Substitutions in an antibody Fv against a Photorhabdus protein

The target is a fibronectin type-III domain-containing protein from Photorhabdus.

Target sequence: MAQIQINPNQATDIYNNGNILIPSYQPHLGIKNVGLAPVKVSSHWAPPFGDYTQYSVIEVPPGEVGILLPPPNLIYFFKVTATNLSGFLTAKIEMEVGTHNTPPWK

Starting Fv, with VH and VL each numbered sequentially: VH: DVQLKQSGPGLVQPSQSLSITCTVSGFSLTSYHIHWVRQSPGKGLEWLGVIFDKGGTIYNAAFISRLTISKDNSKSQVFFKMNSLQANDTGIYYCGRSTDDYYLDYWGQGTSVTVSS VL: DIQMTQTTSSLSASLGDRVTISCRASQDAKKGVNWYQQKPDGTVKLLIYYASKLHSGVPSRFSGSGSGTDYSLTISNLEQEDIATYFCQQVGDDSLTFGGGTKLEIK

A model of the two together, with the target as the first chain:
Amino acid sequence: MAQIQINPNQATDIYNNGNILIPSYQPHLGIKNVGLAPVKVSSHWAPPFGDYTQYSVIEVPPGEVGILLPPPNLIYFFKVTATNLSGFLTAKIEMEVGTHNTPPWK
Amino acid sequence: DVQLKQSGPGLVQPSQSLSITCTVSGFSLTSYHIHWVRQSPGKGLEWLGVIFDKGGTIYNAAFISRLTISKDNSKSQVFFKMNSLQANDTGIYYCGRSTDDYYLDYWGQGTSVTVSS
Amino acid sequence: DIQMTQTTSSLSASLGDRVTISCRASQDAKKGVNWYQQKPDGTVKLLIYYASKLHSGVPSRFSGSGSGTDYSLTISNLEQEDIATYFCQQVGDDSLTFGGGTKLEIK
């Protein structure tokens, strides 16, 4: 499992999945905050020719695990963004991808 | 007044476990983080880990395999347990309080630990 | 991880003197540097946080400065109670490493 680092006040996409022709179910994501900076994790979806809209958001405090639930329907474009809420510490998270029906670390 | 009081001295046989209780007063464990730091002749001050106000834990990678920090918020107690002690674990063990800025504004009195052969 | 170096392990000075204790970070600590005082009996107190901010109840003869990789603690008008070991700590990354300490003795 790779560690993802996020610079202070910055965000990075940690999951991307999309197909302009064939929509799909999206997975649960498990997020473990292994650093000292709090992290916000948000999911977004988009139709083939439209803009991303936020679907859900969670906060994952230091030393905790968060589970991000997928949308219930088929999605053309899906991304998940992790945002470091600290102004000076680098955030460190570990991510595991589950399935549409099953969260990781179960 | 803010106070962190640590359990008494630890004389530990090699390969056994060390347990220290940090009992706090003047603040709530649901509002502050509690860190553990040790001081040894060979390595000076080392940060060992933290238990957060919300209950999460982060450990120094060198200790993660043998260190457990837990707490009981209703009793205002933080528990430190480290397994498999060896002679180089001899030192003084401190608990300390912080917020999200991670400066340790109040420290316990220290617990002297000797690991005899 | 950011490593903190206090190259001076011990320092002797006279009462009333002004002393400066240095701490160097292996990379930019972004002013995330704290200073602690450890008395001979083992009690530890916070003096300075975020490089230069004086903790409540700490005498104004203590001050901190620095940025980037170079940080210092200055004690003006030394008093007998200032016999202690002084440690820096970085919070610029999450390893929270300490310097090796500088023992201050008064002659």
């Amino acid at each position: 499992m790779a560690q993802i680092q996020i610079n202070p006040n910055q965000a990075t996409d940690i999951y991307n999945n999309g197909n302009i022709l064939i929509p799909s179910y999206q997975p649960h994501l498990g997020i473990k905050n292994v650093g000292l900076a709090p992290v916000k994790v948000s999911s977004h979806w988009a139709p083939p020719f439209g803009d991303y809209t936020q679907y859900s958001v969670i906060e994952v405090p230091p030393g905790e695990v968060g589970i991000l639930l997928p949308p219930p329907n088929l999605i053309y474009f899906f991304k998940v963004t992790a945002t470091n809420l600290s102004g000076f510490l680098t955030a460190k998270i570990e991510m595991e991808v589950g399935t549409h029906n099953t969260p990781p670390w179960k | 007044d803010v106070q962190l009081k640590q359990s008494g001295p630890g004389l530990v046989q090699p390969s056994q476990s060390l347990s220290i209780t940090c009992t706090v007063s003047g603040f709530s464990l649901t509002s502050y983080h509690i860190h553990w730091v040790r001081q040894s002749p060979g390595k000076g001050l080392e940060w060992l880990g933290v238990i957060f106000d919300k209950g999460g834990t982060i450990y120094n990678a060198a200790f993660i395999s043998r260190l457990t920090i837990s707490k009981d918020n209703s009793k205002s107690q933080v528990f430190f347990k480290m397994n498999s002690l060896q002679a180089n674990d001899t030192g003084i063990y401190y608990c300390g309080r912080s917020t999200d800025d991670y400066y340790l504004d109040y420290w316990g009195q220290g617990t002297s630990v000797t690991v005899s052969s | 991880d950011i490593q903190m170096t206090q190259t001076t392990s011990s320092l002797s000075a006279s009462l009333g003197d002004r002393v400066t204790i240095s701490c160097r970070a292996s990379q930019d600590a972004k002013k995330g540097v704290n200073w602690y005082q450890q008395k001979p009996d083992g009690t530890v107190k916070l003096l300075i946080y975020y490089a230069s901010k004086l903790h409540s109840g700490v005498p104004s003869r203590f001050s901190g400065s620095g940025s980037g990789t170079d940080y210092s603690l200055t004690i003006s008008n030394l008093e007998q109670e200032d016999i202690a070991t002084y440690f820096c700590q970085q919070v610029g990354d999450d390893s929270l490493t300490f310097g090796g300490g500088t023992k201050l003795e008064i002659k």

All structures and binding outcomes here are computed predictions, not measurements.

Design 1. VH p.Gly56Pro is likely, relative to the starting sequence, to be highly detrimental to binding. This CDR-H2 glycine grazes target Pro62, Gly63 and Glu64. The variant cannot be placed reliably on the target, perhaps because proline adds bulk and restricts the backbone. The starting Fv remains the parent sequence, the best so far.

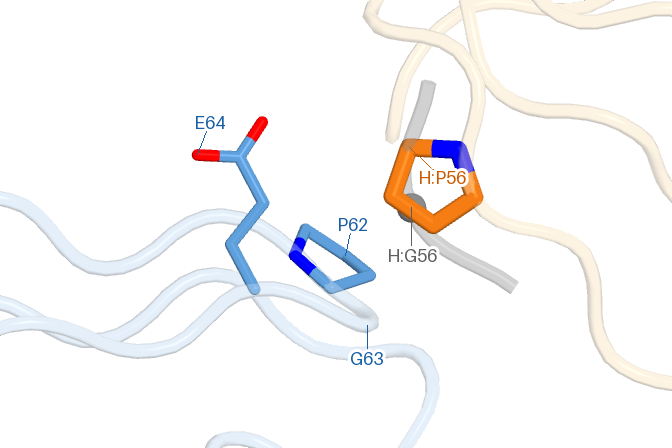
VH p.Gly56Pro near target Pro62, Gly63 and Glu64, with the old residue gray, the new orange and the target blue. These views use one predicted model apiece and draw its polar contacts as dashes; only those that persist from model to model count as bonds in the text.

Design 2. If we introduce VH p.Asp100Pro with VL p.Ala29Ser/p.Val33Leu/p.Gly92Ser, we expect looser binding. Of the original residues, only VL Gly92 reaches the target, brushing Phe88 and Leu89. That makes it a suspect, but no dependable complex emerges and no substitution is isolated.

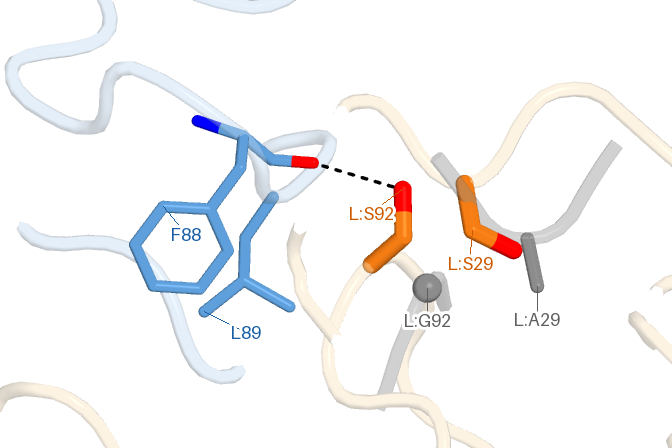
VL p.Ala29Ser/p.Gly92Ser, shown with target Phe88 and Leu89.

Design 3. VL p.Gly92Leu versus the parent sequence: the variant is predicted to bind far more weakly. Its binding geometry is uncertain, but a branched side chain may crowd the place where CDR-L3 approaches target Phe88 and Leu89, despite their hydrophobic character.

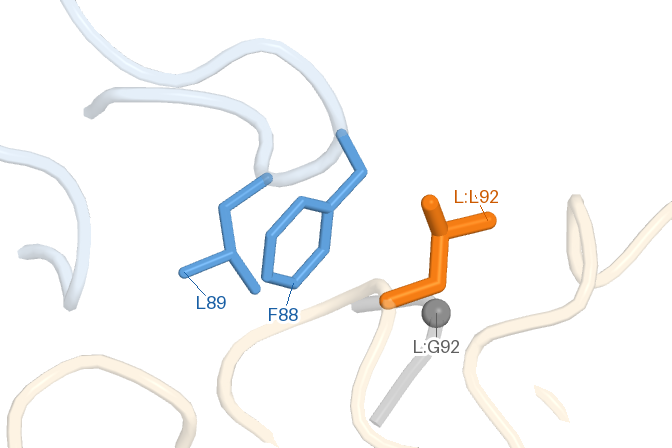
VL p.Gly92Leu beside target Phe88 and Leu89.

Design 4. Benchmarked against the parent sequence, VH p.Lys54His/p.Tyr102Met with VL p.Val91Met/p.Asp93Leu ranks lower for predicted binding. Beforehand, VH Lys54 rests against target Pro61, VH Tyr102 engages target Leu36 and Leu89, and both VL residues make only glancing contact. The new contacts are unresolved, leaving the cause open.

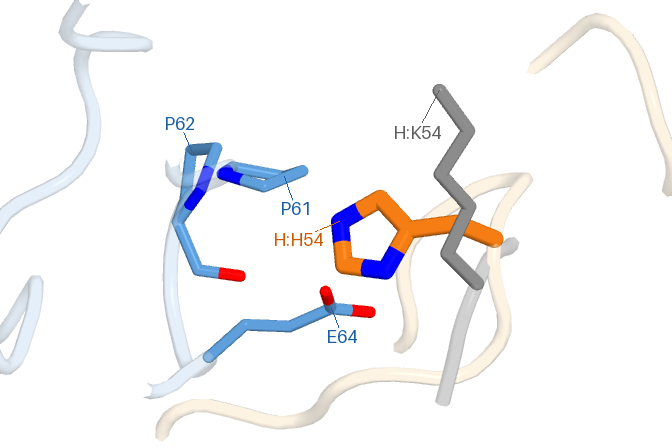
VH p.Lys54His near target Pro61, Pro62 and Glu64.

Design 5. VH p.Ile58Ala with VL p.Lys30Ser/p.Ala51Ile/p.Gly92Ser is likely to be very harmful to binding. In the parent sequence, VH Ile58 covers target Val34, Leu36 and Gly63, while VL Lys30 hydrogen-bonds to the backbone of target Phe88. Shorter side chains could forfeit these contacts, although no trustworthy model confirms this.

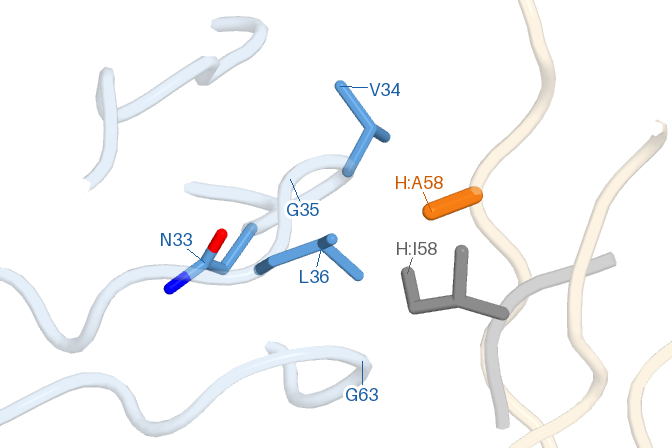
VH p.Ile58Ala facing target Val34, Leu36 and Gly63.

Design 6. If we introduce VH p.Tyr102Ile, we see tighter predicted binding. The CDR-H3 tyrosine lies against target Leu36 and Leu89 and hydrogen-bonds to the Leu36 backbone. Isoleucine keeps only the Leu89 contact, while VH Ile58 gains one with target Gly35. A smaller hydrophobic residue may let the surfaces settle together, though the contacts do not fully explain the gain. This becomes the parent sequence.

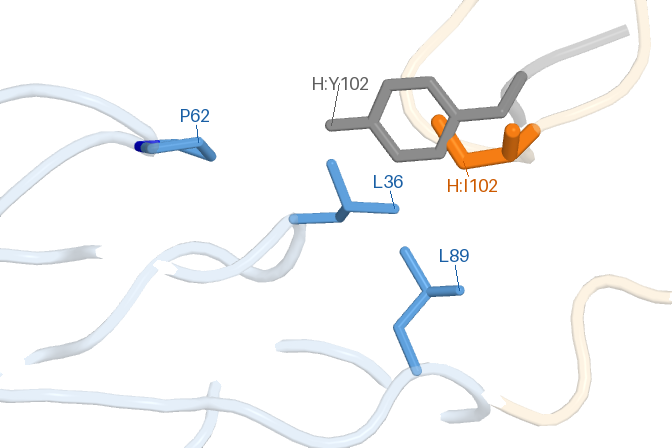
VH p.Tyr102Ile among target Leu36, Pro62 and Leu89.

Design 7. VL p.Asp94Phe versus the parent sequence: modeled binding is much weaker. The CDR-L3 aspartate touches target Leu36 and Lys92 and forms a salt bridge with the lysine. The variant's position is uncertain, but phenylalanine cannot pair with that charge, a plausible reason for the loss.

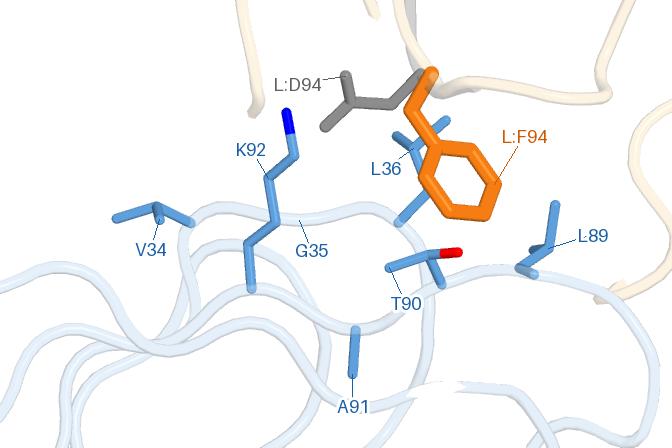
VL p.Asp94Phe laid onto the earlier pose, near target Leu36 and Lys92.

Design 8. Compared with the parent sequence, VH p.Gly56Ser ranks far lower for predicted binding. No convincing complex is obtained. Since even serine is poorly tolerated beside target Pro62, Gly63 and Glu64, the loop may need glycine's minimal size or backbone freedom.

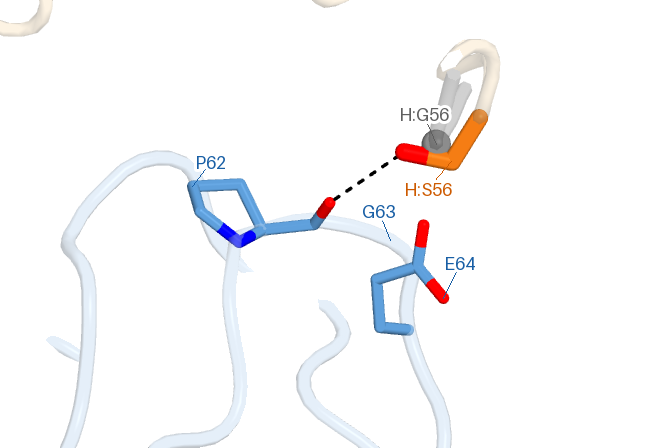
VH p.Gly56Ser beside target Pro62, Gly63 and Glu64.

Design 9. VL p.Gly32Arg is predicted, relative to the parent sequence, to benefit binding. Where the CDR-L1 glycine only skims target Phe88, arginine hydrogen-bonds to that residue's backbone and to Thr90, and lies along Leu89. VL Asp93 also gains hydrogen bonds to target Gln5 and the Leu36 backbone, plus contact with Thr90. This polar network apparently outweighs some lost packing at VH Ile58 and VL Asp94. The substitution joins VH Ile102 in the parent sequence.

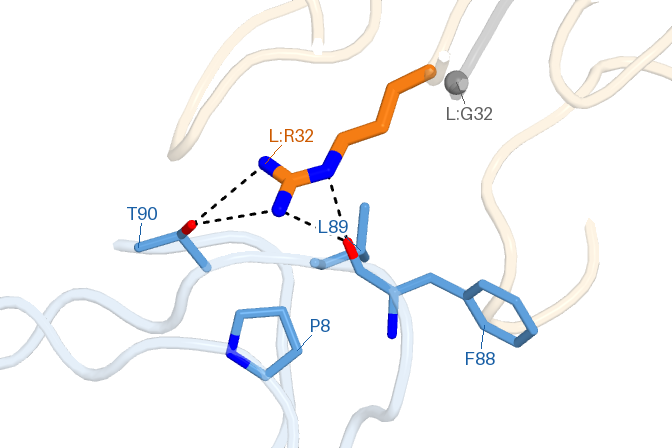
VL p.Gly32Arg with target Pro8, Phe88, Leu89 and Thr90.

Design 10. If we introduce VH p.Gly56Asn/p.Ile58Leu with VL p.Tyr50Met/p.Asp93Gly, we expect much looser binding. VH Asn56 adds a hydrogen bond to the target Pro62 backbone, but VH Phe52 and Lys54 lose target Leu36 and Pro61, respectively. VL Gly93 retains the backbone bond to target Leu36 while giving up Gln5, Thr90 and Lys92. Changes in either chain could be responsible.

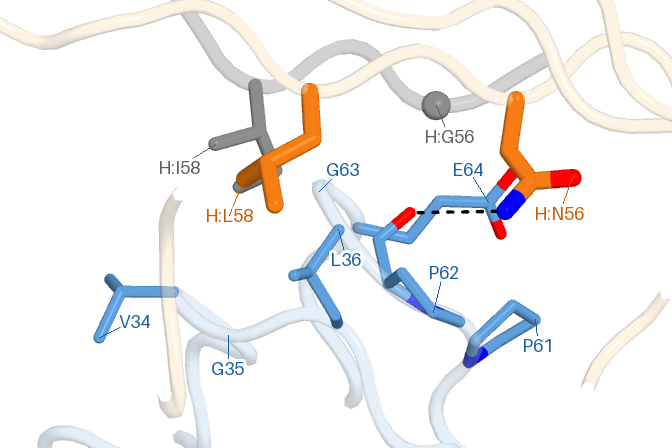
VH p.Gly56Asn/p.Ile58Leu near target Val34 to Leu36 and Pro61 to Glu64.

Design 11. VH p.Phe52Met versus the parent sequence: the variant is predicted to bind more weakly. The CDR-H2 ring spans target Leu36 and Pro62, whereas methionine reaches only Pro62. The cost may also lie farther away, since VL Arg32 and Asp93 lose their hydrogen bonds to target Thr90 and Gln5, respectively.

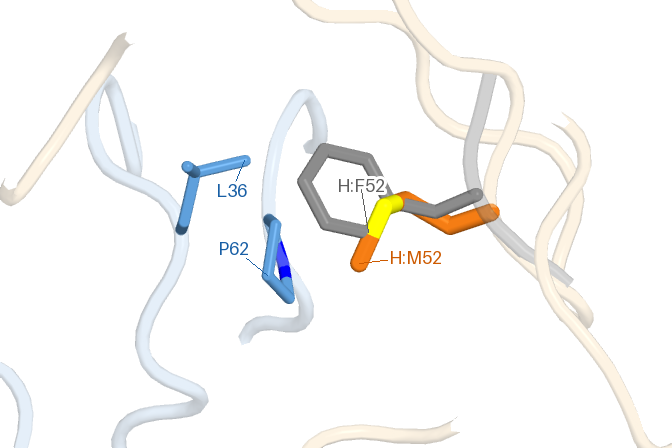
VH p.Phe52Met beside target Leu36 and Pro62.

Design 12. Benchmarked against the parent sequence, VH p.Ile34Val/p.Thr99Asn/p.Ile102Pro with VL p.Arg32Pro ranks far lower for computed binding. VH positions 34 and 99 make no lasting target contact, and VH Pro102 meets target Phe88 as well as Leu89. VL Pro32 loses arginine's hydrogen bonds and scarcely reaches target Phe88, a plausible but unisolated cause.

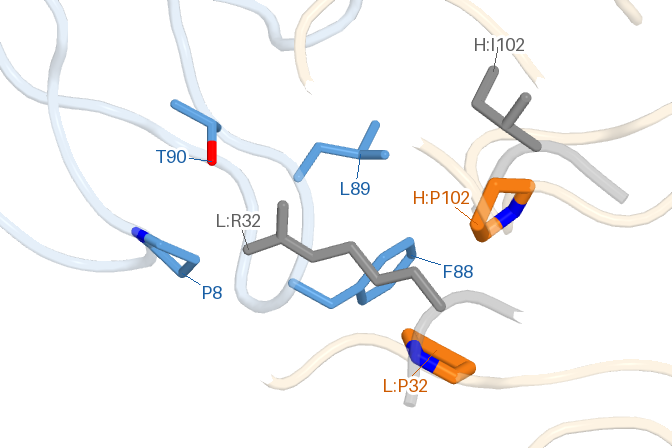
VL p.Arg32Pro and VH p.Ile102Pro with target Phe88, Leu89 and Thr90.

Design 13. VL p.Gly92Asn is likely to be strongly detrimental to binding. A faint contact with target Leu36 gives way to one with Phe88. Despite some new packing elsewhere, VL Arg32 loses target Leu89 and Thr90, and VL Tyr50 loses target Phe88. A side chain here seems to disturb neighboring contacts.

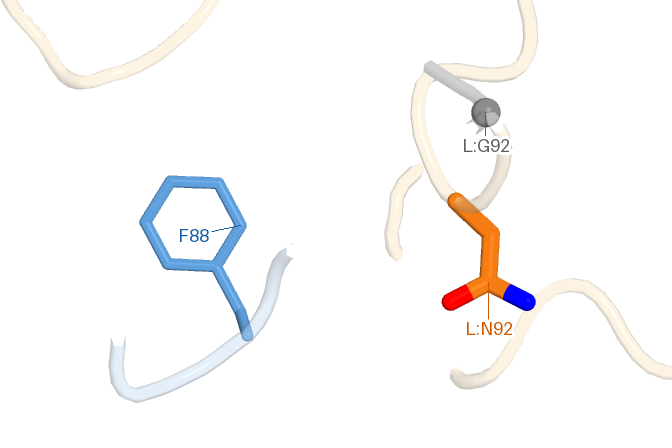
VL p.Gly92Asn near target Phe88, with the old binder laid onto the new pose.

Design 14. If we introduce VH p.Asp101Phe, predicted binding holds about steady. Both side chains rest against target Phe88, suggesting that this CDR-H3 contact depends little on charge or aromaticity. The parent sequence keeps aspartate.

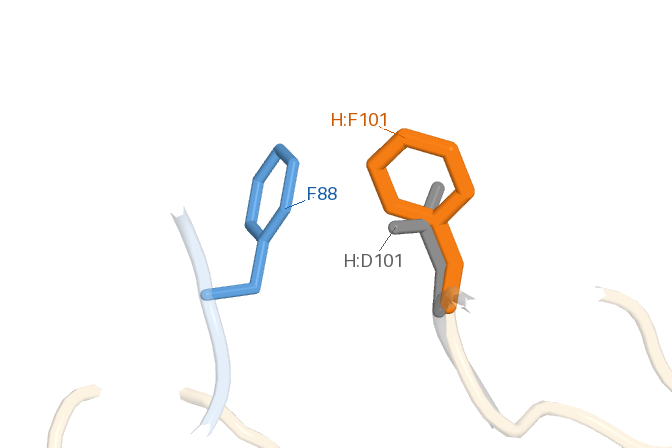
VH p.Asp101Phe beside target Phe88.

Design 15. VH p.Phe52Met/p.Ile102Tyr with VL p.Ala29Gly/p.Arg32Tyr versus the parent sequence: the variant is predicted to bind more tightly. VH Tyr102 recovers its packing and backbone hydrogen bond at target Leu36. VL Tyr32 trades arginine's contacts for packing against target Phe88, where VL Val91 joins and VL Tyr50 withdraws. VH Ile58 adds target Gly35 and Pro62, VH Met52 holds only Pro62, and VL Gly29 makes no stable contact. VH Met52 and Tyr102 each fare worse in earlier single comparisons, so their value may depend on context, and no one substitution can take the credit. All four enter the parent sequence.

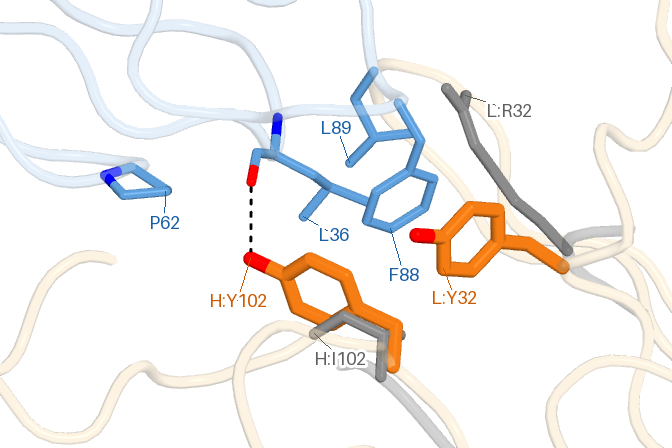
VL p.Arg32Tyr and VH p.Ile102Tyr with target Leu36, Pro62, Phe88 and Leu89, the old binder laid onto the new pose.

Design 16. Set against this parent sequence, VH p.Gly56Pro ranks far lower for predicted binding. Proline presses on target Gly63 and Glu64, which glycine merely brushes, while VH Ile58 loses target Val34, Gly35 and Leu36. The added ring appears to pry CDR-H2 from that patch.

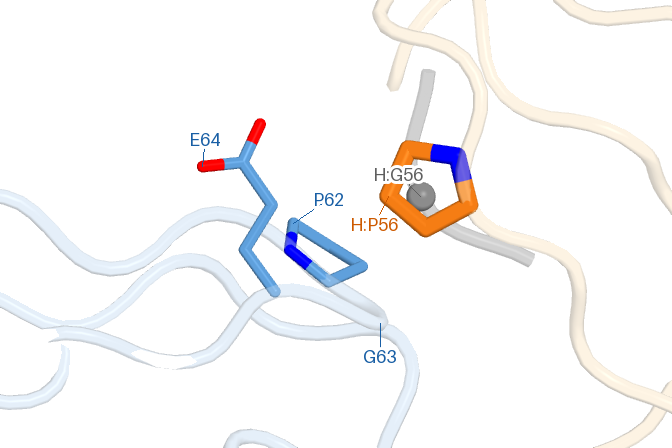
VH p.Gly56Pro next to target Pro62, Gly63 and Glu64.

Design 17. VL p.Ser95Tyr is likely, relative to the parent sequence, to be roughly neutral for binding. Either CDR-L3 residue only grazes target Leu36. VL Asp93 gains contact with target Lys92 as VL Val91 loses target Phe88, possibly an even trade. The substitution is not kept.

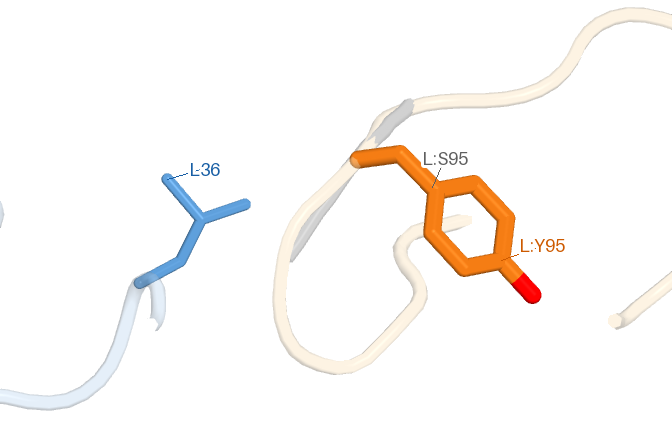
VL p.Ser95Tyr near target Leu36.

Design 18. If we introduce VL p.Ser95Lys, we expect essentially unchanged binding. Lysine, like serine, hardly meets target Leu36, although VL Asp93 again picks up target Lys92. The position appears peripheral, and serine stays.

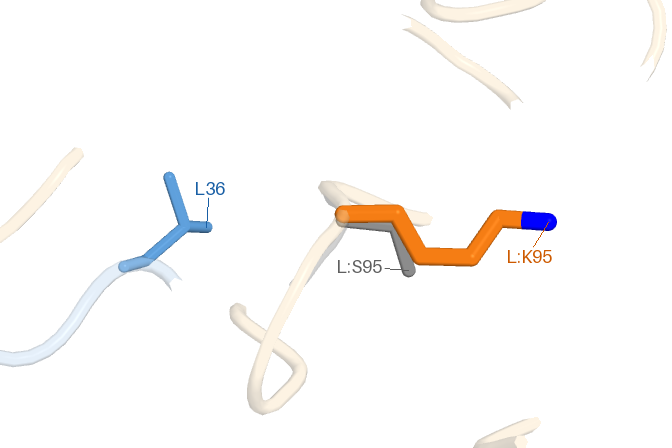
VL p.Ser95Lys near target Leu36.

Design 15 is the best overall, with a confidently modeled interface and far better predicted binding than the start. Its net substitutions are VH p.Phe52Met and VL p.Ala29Gly/p.Gly32Tyr.

Final sequence: VH: DVQLKQSGPGLVQPSQSLSITCTVSGFSLTSYHIHWVRQSPGKGLEWLGVIMDKGGTIYNAAFISRLTISKDNSKSQVFFKMNSLQANDTGIYYCGRSTDDYYLDYWGQGTSVTVSS VL: DIQMTQTTSSLSASLGDRVTISCRASQDGKKYVNWYQQKPDGTVKLLIYYASKLHSGVPSRFSGSGSGTDYSLTISNLEQEDIATYFCQQVGDDSLTFGGGTKLEIK

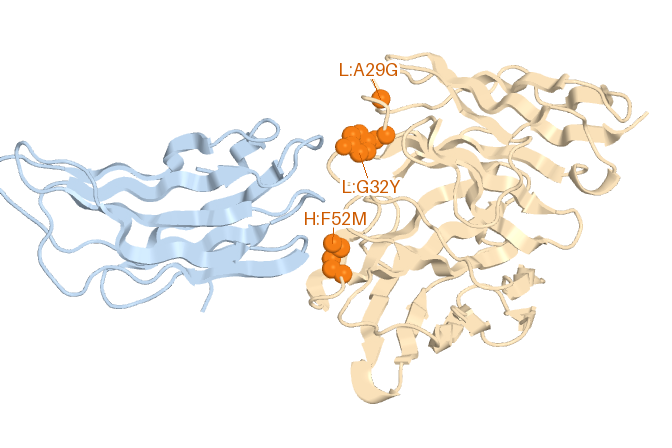
The final complex, with the target pale blue, the binder pale orange and side chains that differ from the start as orange spheres.

The predictions favor hydrophobic coverage of the target loops around Leu36, Pro62, Phe88 and Leu89. In VH, Ile58 spans target Val34 to Leu36, Pro62 and Gly63, while Met52 and Lys54 lie against the two prolines. VH position 102 suits tyrosine or isoleucine, depending on context. VL position 32 favors a large side chain that reaches target Phe88, either arginine or, in the best combination, tyrosine alongside VL Val91. Polar anchors complete the interface: VL Lys30 and Asp93 bond to target backbone, and VL Asp94 pairs with target Lys92.

VH position 101 and VL position 95 tolerate the substitutions tried. The predictions argue against replacing VH Gly56 or VL Gly92, or exchanging the charge of VL Asp94 for an aromatic ring.